Target, a KTSC domain-containing protein from unclassified Leifsonia: MNHEQYVQKMSEIGYSREDAEDLIWLSKDSSDLVLRTFNFVPTAEGLYEIWISGDRDDFFRVSGPNGEEFLGTLSDAYEYVFERKRKWREKQARAQQQPE

Starting nanobody, numbered sequentially along the chain: QVKLEESGGGLVQAGGSLRLSCAASGRTDDIDIMGWFRQTPGKERELVAAIWLDDGVTHYADSVKGRFTISRDNAKSTVYLQMNSLKPEDTAVYYCAAFDLGDFQMYWGPGTQVTVSS

In silico complex, binder last:
């Protein structure tokens, strides 16, 4: 998944291009982090870590599907963000449509 | 809109164990990650352990790997931190945290003191 494919897939789940792009920061290194963003931090091997924080500077690395800290290609990082937002949208839709 | 309440802190001898609990209430359906941070006076808060509520994937700080275990009980909206082989350097206030990835909202508990004596 490249940047344009990411934007397209995000639009399919209700994100404008601007909103989809604002979720991601392509960091220069581990000291270049932005709040309220998935920070893609490059490593020496050309793979990426992902760091997140809320509205404070409490940054932490996200975990990958195997329980280890996420480490992947740029394509894997875009896929990670899309899948987490897709799951979130599904949870929202179910909460609104669950009768009791 | 999410309220977190910790329990289980206290004083313990080095090499001992404690189990922390954190119960979430309110709009918990939107919470994606729960976990524990800790802080000592004059230092920044550091992540200790986290768990994804949907699939149970966990993460630990290097300093606690093999000694601490995070677990969840989704039916009770509760997470636990089993702390074994405690060291004096584990002394801190432990904060439960919950994270909503949808709007990047962090929720914090009031904290519980853990003191490990030598």
């Amino acid at each position: 998944m490249n940047h344009e494919q990411y934007v397209q897939k995000m639009s399919e789940i209700g994100y404008s291009r601007e909103d989809a792009e604002d979720l991601i920061w392509l960091s220069k290194d581990s000291s270049d982090l932005v709040l309220r963003t998935f920070n893609f931090v490059p490593t020496a091997e050309g793979l990426y870590e992902i760091w997140i924080s809320g509205d404070r500077d409490d940054f932490f690395r996200v975990s990958g599907p195997n329980g280890e800290e996420f480490l992947g290609t740029l394509s894997d990082a875009y896929e990670y963000v899309f899948e987490r937002k897709r799951k979130w949208r599904e949870k929202q839709a179910r909460a609104q449509q669950q009768p009791e | 809109q999410v309220k977190l309440e910790e329990s289980g802190g206290g004083l313990v001898q080095a090499g001992g164990s404690l189990r922390l609990s954190c119960a979430a209430s309110g709009r918990t359906d939107d919470i994606d990650i729960m976990g524990w941070f800790r802080q000592t006076p004059g230092k920044e808060r550091e992540l200790v352990a986290a768990i994804w509520l949907d699939d149970g994937v966990t993460h630990y700080a290097d300093s606690v790997k093999g000694r601490f275990t995070i677990s969840r009980d989704n039916a009770k909206s509760t997470v636990y931190l089993q702390m074994n082989s405690l060291k004096p350097e584990d002394t801190a206030v432990y904060y439960c945290a919950a994270f909503d990835l949808g709007d990047f909202q962090m929720y914090w508990g009031p904290g519980t003191q853990v003191t490990v004596s030598s």

Nothing here was measured; all structures and effects on binding were computed predictions.

## Candidate 1

The CDR3 replacement p.Gly102Arg left predicted binding essentially unchanged. Gly102 had made a backbone hydrogen bond to the target's Lys85, whereas arginine lay against its Trp88. Elsewhere, binder Trp52 gained contact with target Tyr80, and binder Leu101 left target Arg84. Gains and losses may have cancelled, and the starting sequence remained the working design.

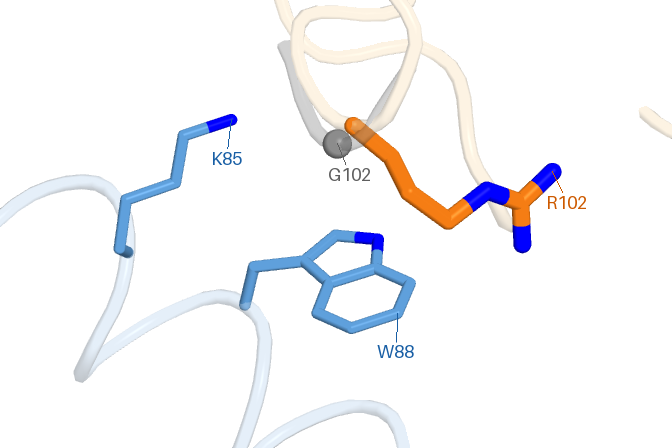
The replacement p.Gly102Arg, with the old residue in gray, the new one in orange and target Lys85 and Trp88 in blue. In every panel, a dashed line is a polar contact in that particular model; only those that persist from model to model count as bonds in the text.

## Candidate 2

With p.Phe99Arg, also in CDR3, the nanobody was less likely to bind, by the model. Phe99 had rested on the target's Ile52, Ser53 and Gly54, and the arginine variant could not be placed reliably. A flexible, charged side chain was probably a poor substitute for a flat ring there, and it was dropped.

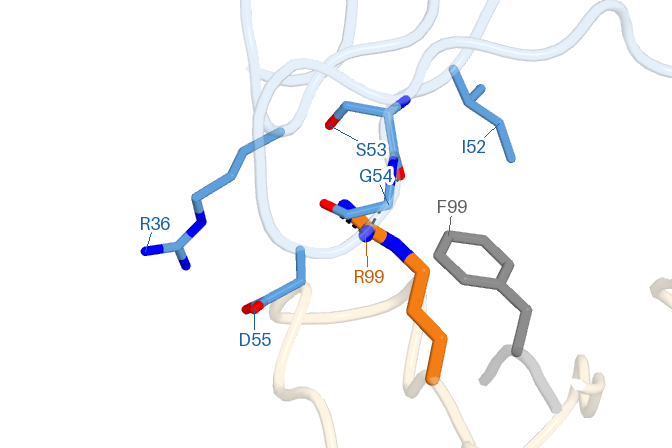
The replacement p.Phe99Arg beside target Ile52, Ser53 and Gly54.

## Candidate 3

Predicted binding hardly moved with p.Phe104Leu in CDR3. Phenylalanine had touched the target's Leu23, Arg36, Thr37 and Phe38. Leucine kept Arg36 and Phe38 and added a backbone hydrogen bond to Arg36, which perhaps offset its shorter reach. The working design stayed as it was.

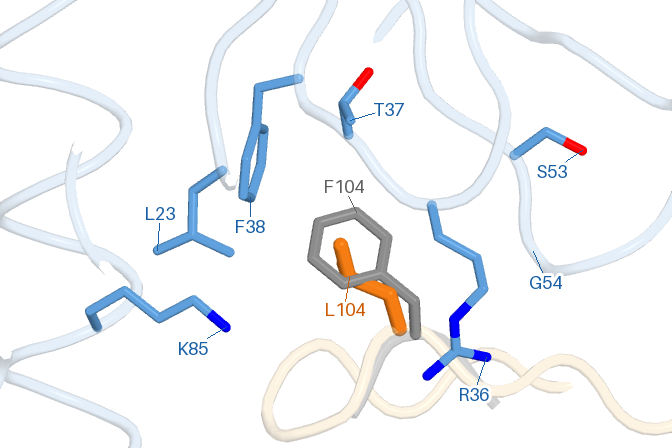
The replacement p.Phe104Leu with target Leu23, Arg36, Thr37 and Phe38.

## Candidate 4

In CDR2, p.Asp55Thr was predicted to boost binding. The aspartate had only grazed the target's Arg84, and threonine sat just as lightly by the target loop at Ser63 and Gly67. Framework Trp108 lost its contact with target Asp58. These faint contacts did not explain the gain, though a small neutral side chain may have suited that loop. Thr55 entered the working design.

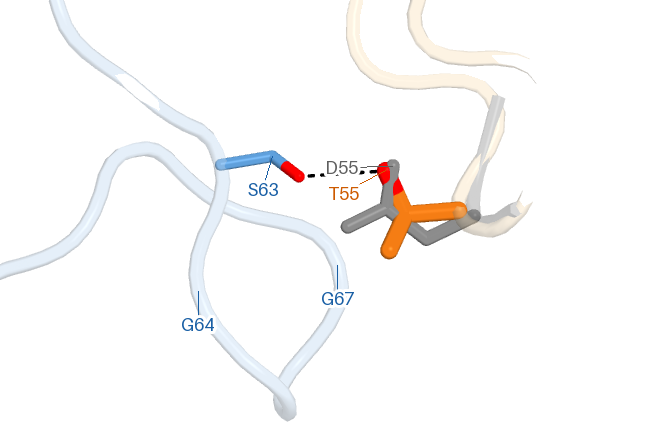
The replacement p.Asp55Thr near target Ser63 and Gly67, with the old binder laid onto the new pose.

## Candidate 5

Next door, p.Asp54Gln was predicted to diminish binding. The binder's Asp54 had formed a salt bridge with Arg84 on a target helix, a pairing that neutral glutamine cannot make. That loss may have contributed, but the new complex was too uncertain to show it. Aspartate stayed.

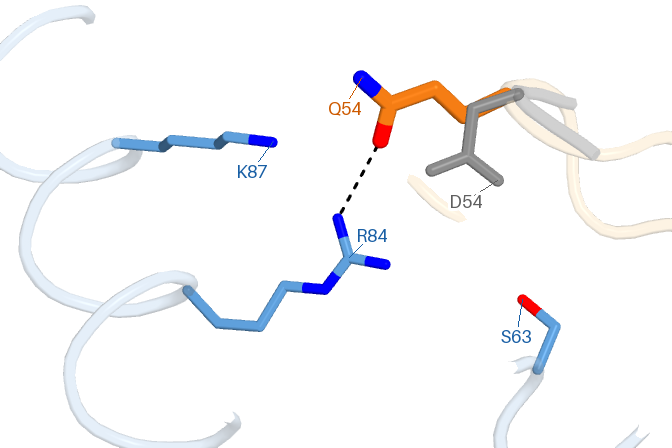
The replacement p.Asp54Gln with target Arg84 and Lys87.

## Candidate 6

Combining p.Asp32Asn in CDR1 with p.Phe104Leu made the nanobody far less likely to bind, by the model. In the working design, Asp32 had paired with the target's Arg84, while Phe104 lay along its Arg36, Thr37 and Phe38. No dependable arrangement emerged for the variant. Leucine's earlier neutrality cast suspicion on Asn32, but that result came from a different background. Both were discarded.

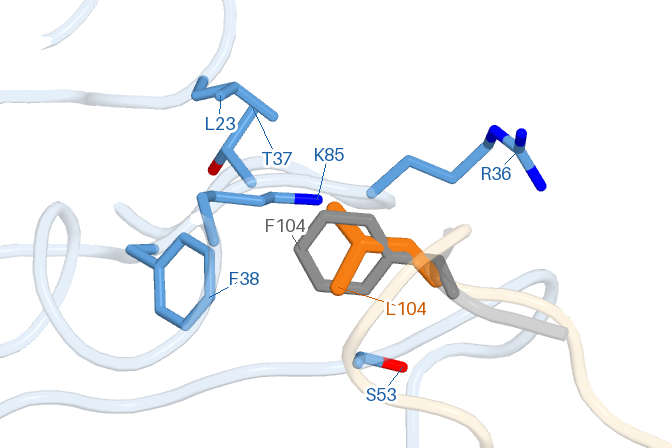
The replacement p.Phe104Leu beside target Arg36, Thr37 and Phe38.

## Candidate 7

The pair p.Asp54Glu and p.Phe104Leu was predicted to diminish binding. Glutamate preserved the salt bridge to target Arg84. Leucine retained the contacts with target Arg36, Thr37 and Phe38 and added a backbone hydrogen bond to Arg36. With so much conserved, the contacts offered no clear reason for the decline, and neither replacement was kept.

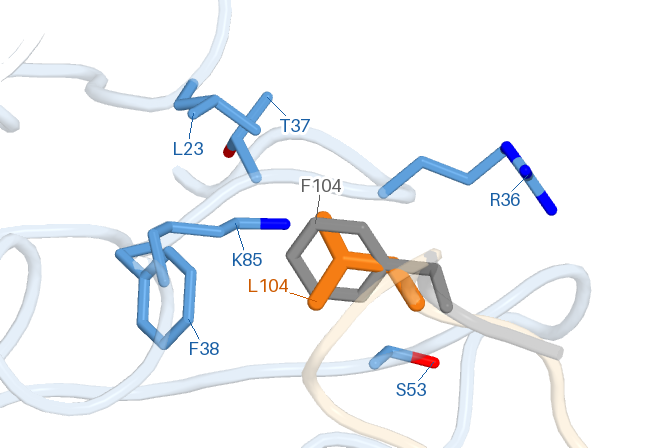
The replacement p.Phe104Leu against target Arg36, Thr37 and Phe38.

## Candidate 8

A candidate carrying p.Arg27Lys in CDR1 and p.Phe99Val was less likely to bind, by the model. Arg27 had merely brushed target Ala95, whereas Phe99 had covered target Ile52, Ser53 and Gly54. The variant's position was unresolved, and it was set aside. As arginine at 99 had also fared poorly, losing the ring was a plausible cause, although Lys27 could not be excluded.

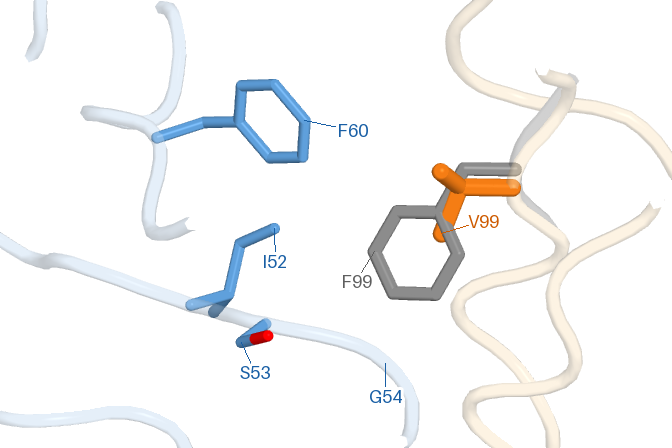
The replacement p.Phe99Val near target Ile52, Ser53 and Gly54.

## Candidate 9

Together, p.Val57Leu in CDR2 and p.Phe104Trp were predicted to boost binding greatly. Valine had touched the target's Ser63 and Gly67; the longer leucine kept Ser63 and reached Glu68 and Glu69. Tryptophan held phenylalanine's contacts with target Arg36, Thr37 and Phe38, extended to Ile52 as binder Phe99 left it, and hydrogen-bonded to the Arg36 backbone. Unlike phenylalanine, tryptophan has a ring NH that can donate such a bond.

The binder's Trp52 and His59 also gained contact with target Phe60, and its Thr55 settled against target Gly67. Fuller packing probably helped, though neither replacement could be credited alone. Both joined the working design.

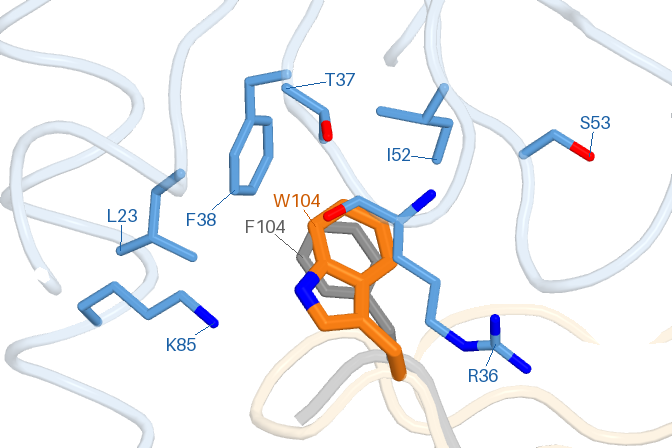
The replacement p.Phe104Trp among target Arg36, Thr37, Phe38 and Ile52.

## Candidate 10

By the model, p.Met106Leu in CDR3 left the nanobody less likely to bind. Methionine and leucine each made only glancing contact with the target's Asp55, so the interface did not account for the difference. The branched side chain may have supported CDR3 less well. Met106 was retained.

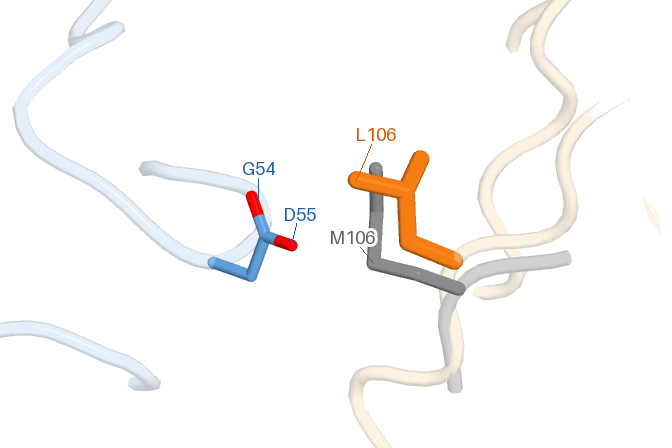
The replacement p.Met106Leu near target Gly54 and Asp55.

## Candidate 11

The CDR1 replacements p.Asp30Leu and p.Ile33Val made the nanobody more likely to bind, by the model. Position 30 traded a hydrogen bond to target Gln92 for packing against target Lys91, while the smaller Val33 still met target Phe60. Lysine has a long hydrocarbon stem beneath its charge, which may have suited leucine. The effects were not separated, and both passed into the working design.

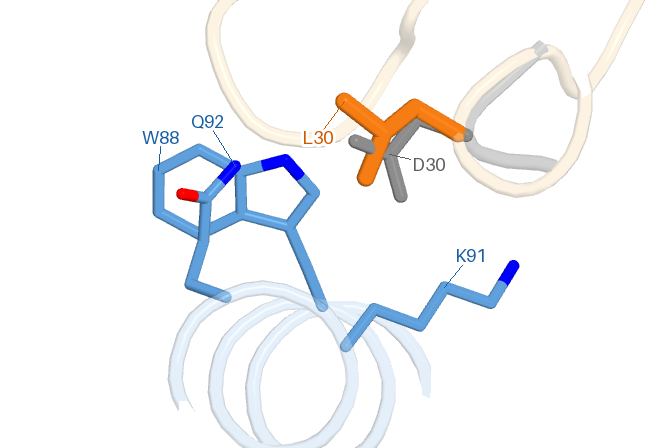
The replacement p.Asp30Leu beside target Trp88, Lys91 and Gln92.

## Candidate 12

Introducing p.Val33Tyr with p.Trp52Glu in CDR2 was predicted to diminish binding sharply. The binder's Trp52 had spanned the target's Ile52, Phe60, Val62, Ser63 and Arg84; glutamate offered only a salt bridge to Arg84. Tyr33 gave up valine's contact with target Phe60 and hydrogen-bonded to the Ser63 backbone.

The nanobody shifted. Its His59 gained a hydrogen bond to target Glu69 and its Phe99 reached target Phe60, but Asp54 lost its salt bridge, and framework Phe37 and Leu47 left target Arg56 and Asp58. Removing the broad ring, crowding position 33, or both could have been responsible. Neither was adopted.

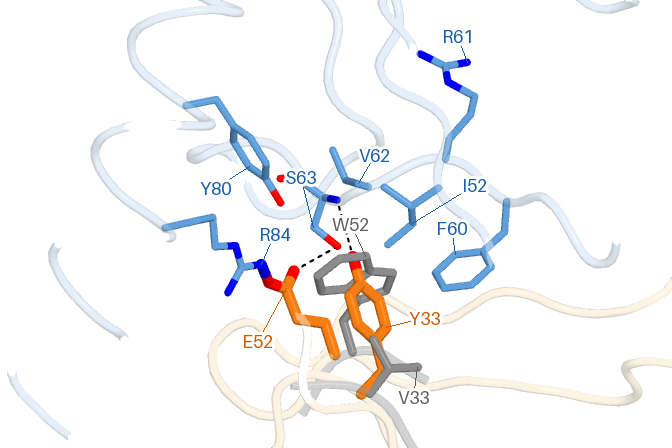
The replacements p.Trp52Glu and p.Val33Tyr with target Ile52, Phe60, Val62, Ser63 and Arg84.

## Candidate 13

In CDR3, p.Asp100Leu plus p.Gly102Asp was predicted to diminish binding. Asp100 had hydrogen-bonded to target Trp88, and leucine found no lasting partner. Asp102 kept glycine's backbone bond to target Lys85, touched Trp88 and formed salt bridges with Arg84 and Lys85. Binder Leu101 and Trp108 gained contacts, but Leu30, Phe37 and Trp52 lost theirs with target Lys91, Arg56 and Arg84, respectively. The losses apparently weighed more, and the pair was dropped.

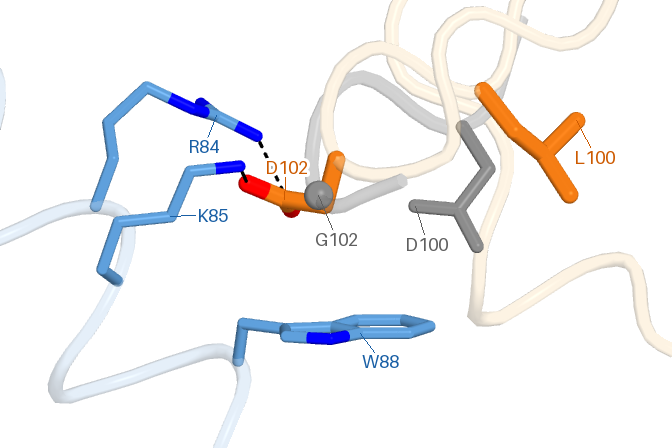
The replacements p.Asp100Leu and p.Gly102Asp by target Arg84, Lys85 and Trp88.

## Candidate 14

When p.Gly102Asp was paired with p.Met106Leu, the nanobody was less likely to bind, by the model. Asp102 again bridged to the target's Arg84 and Lys85, and Leu106 still only skimmed target Asp55. Arg84 gained binder Leu101 but lost binder Trp52 and Asp54, while binder Phe99 left target Ser53. Leu106 had been unfavorable by itself, so the aspartate's share was unclear. The working design was unchanged.

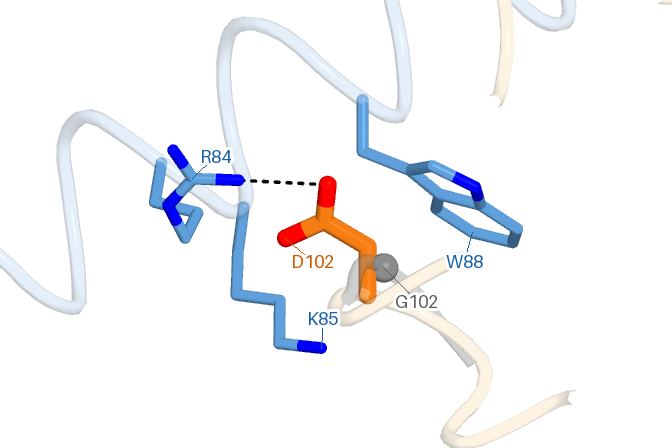
The replacement p.Gly102Asp with target Arg84, Lys85 and Trp88.

## Candidate 15

The combination of p.Leu30Ile and p.Trp52Arg was predicted to diminish binding severely. Leu30 had leaned on target Lys91, and Trp52 had covered the patch around target Phe60 and Arg84. The variant had no trustworthy placement and was discarded. Both candidates with a charge at binder position 52 had now fallen steeply, suggesting a need for the large aromatic surface, although each carried another replacement.

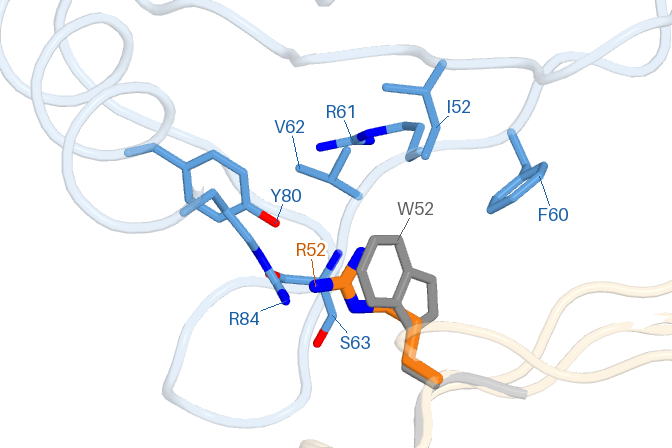
The replacement p.Trp52Arg near target Phe60, Val62 and Arg84, with the variant laid onto the earlier design's pose.

## Candidate 16

With p.Asp32Pro and p.Asp54Glu, the candidate was about as likely to bind as the working design, by the model. Both aspartates' salt bridges to target Arg84 disappeared: Pro32 only skirted Arg84, and Glu54 hardly reached target Lys91. Binder Trp52 exchanged its Arg84 contact for a hydrogen bond to the backbone of target Arg61. Binder Phe99 left target Ser53 and Gly54 and, along with framework Leu47, met target Phe60.

These new contacts may have compensated, so the bridges did not appear indispensable. The pair was not carried forward.

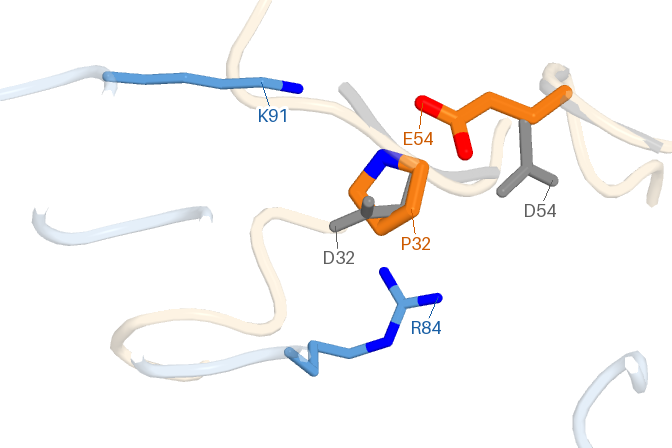
The replacements p.Asp32Pro and p.Asp54Glu near target Arg84 and Lys91.

## Candidate 17

The reversion p.Val33Ile, together with p.Thr55Gln, was predicted to diminish binding. Isoleucine touched target Phe60 as valine had. Thr55 had by now been hydrogen-bonded to target Ser63 and nestled against Ser63 and Gly67; the longer glutamine kept Gly67 but bonded to the Pro65 backbone instead. Binder Arg27 gained a hydrogen bond to the backbone of target Lys91, and binder Phe37 lost target Arg56. Compact threonine may have fitted the loop better, though Ile33 could also have contributed. Val33 and Thr55 stayed.

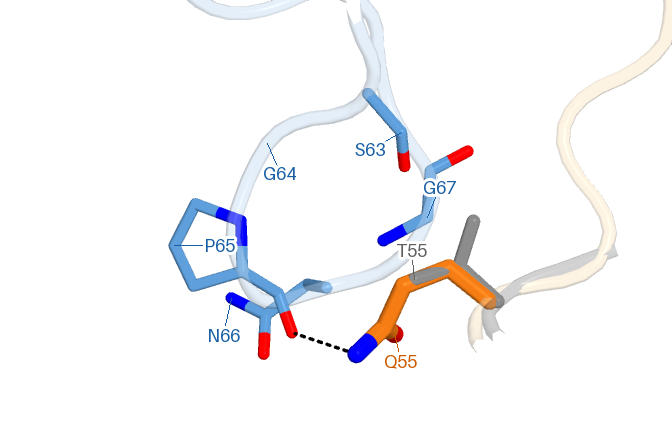
The replacement p.Thr55Gln along target Ser63, Pro65 and Gly67.

## Candidate 18

On its own, p.Gly102Asp made the nanobody less likely to bind, by the model. The aspartate kept the backbone bond to target Lys85, touched Trp88 and formed salt bridges with Arg84 and Lys85. Once more, Arg84 gained binder Leu101 while parting from binder Trp52 and Asp54, and binder Phe99 lost target Ser53. Since arginine had been tolerated here in the starting design, bulk alone was an unlikely cause. More plausibly, the new acid drew Arg84 away from its CDR2 partners. Gly102 remained.

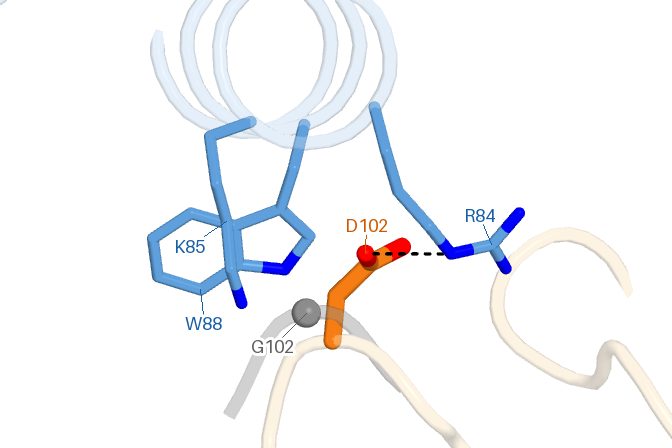
The replacement p.Gly102Asp facing target Arg84, Lys85 and Trp88.

## The resulting design

The best design overall was candidate 11: QVKLEESGGGLVQAGGSLRLSCAASGRTDLIDVMGWFRQTPGKERELVAAIWLDTGLTHYADSVKGRFTISRDNAKSTVYLQMNSLKPEDTAVYYCAAFDLGDWQMYWGPGTQVTVSS

It carried p.Asp30Leu, p.Ile33Val, p.Asp55Thr, p.Val57Leu and p.Phe104Trp. By the model, it was far more likely to bind than the starting nanobody, although its predicted interface was only moderately certain.

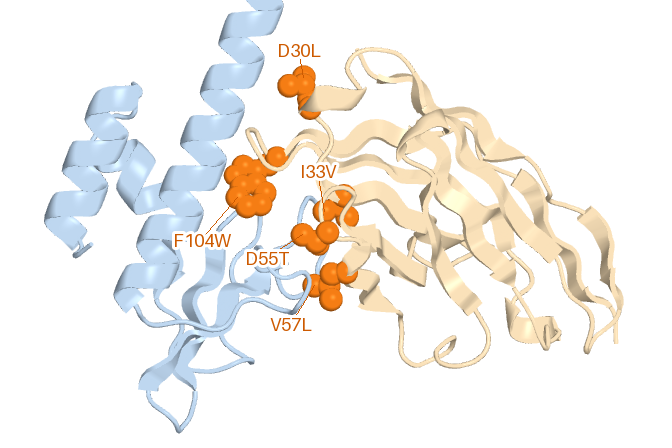
The whole final complex, with the target in pale blue, the binder in pale orange and side chains that differ from the start as orange spheres.

## What the predictions favored

The predictions favored aromatic side chains at the heart of the binder's interface: Trp52 over the target's Phe60, Val62 and Arg84, Phe99 against its Ser53 and Gly54, and Trp104 along its Arg36 to Phe38. Around them, compact Thr55 and hydrophobic Leu57 met the target's Ser63 to Glu69 loop, small Val33 met its Phe60, and Leu30 met its Lys91. Of the retained replacements, only Thr55 was assessed alone.

Along the target's helix, the favored arrangement had binder Asp32 and Asp54 paired with Arg84, Asp100 bonded to Trp88, and the backbone of Leu101 and Gly102 bonded to Lys85. The Arg84 bridges seemed replaceable when other contacts formed.

The predictions argued against arginine at binder position 99, glutamine at 54, aspartate at 102 and leucine at 106. Less directly, they disfavored a charge at 52, asparagine at 32, valine at 99 and larger side chains at 33 and 55. Despite the target's basic helix, they favored broad, close packing over extra salt bridges that displaced existing contacts.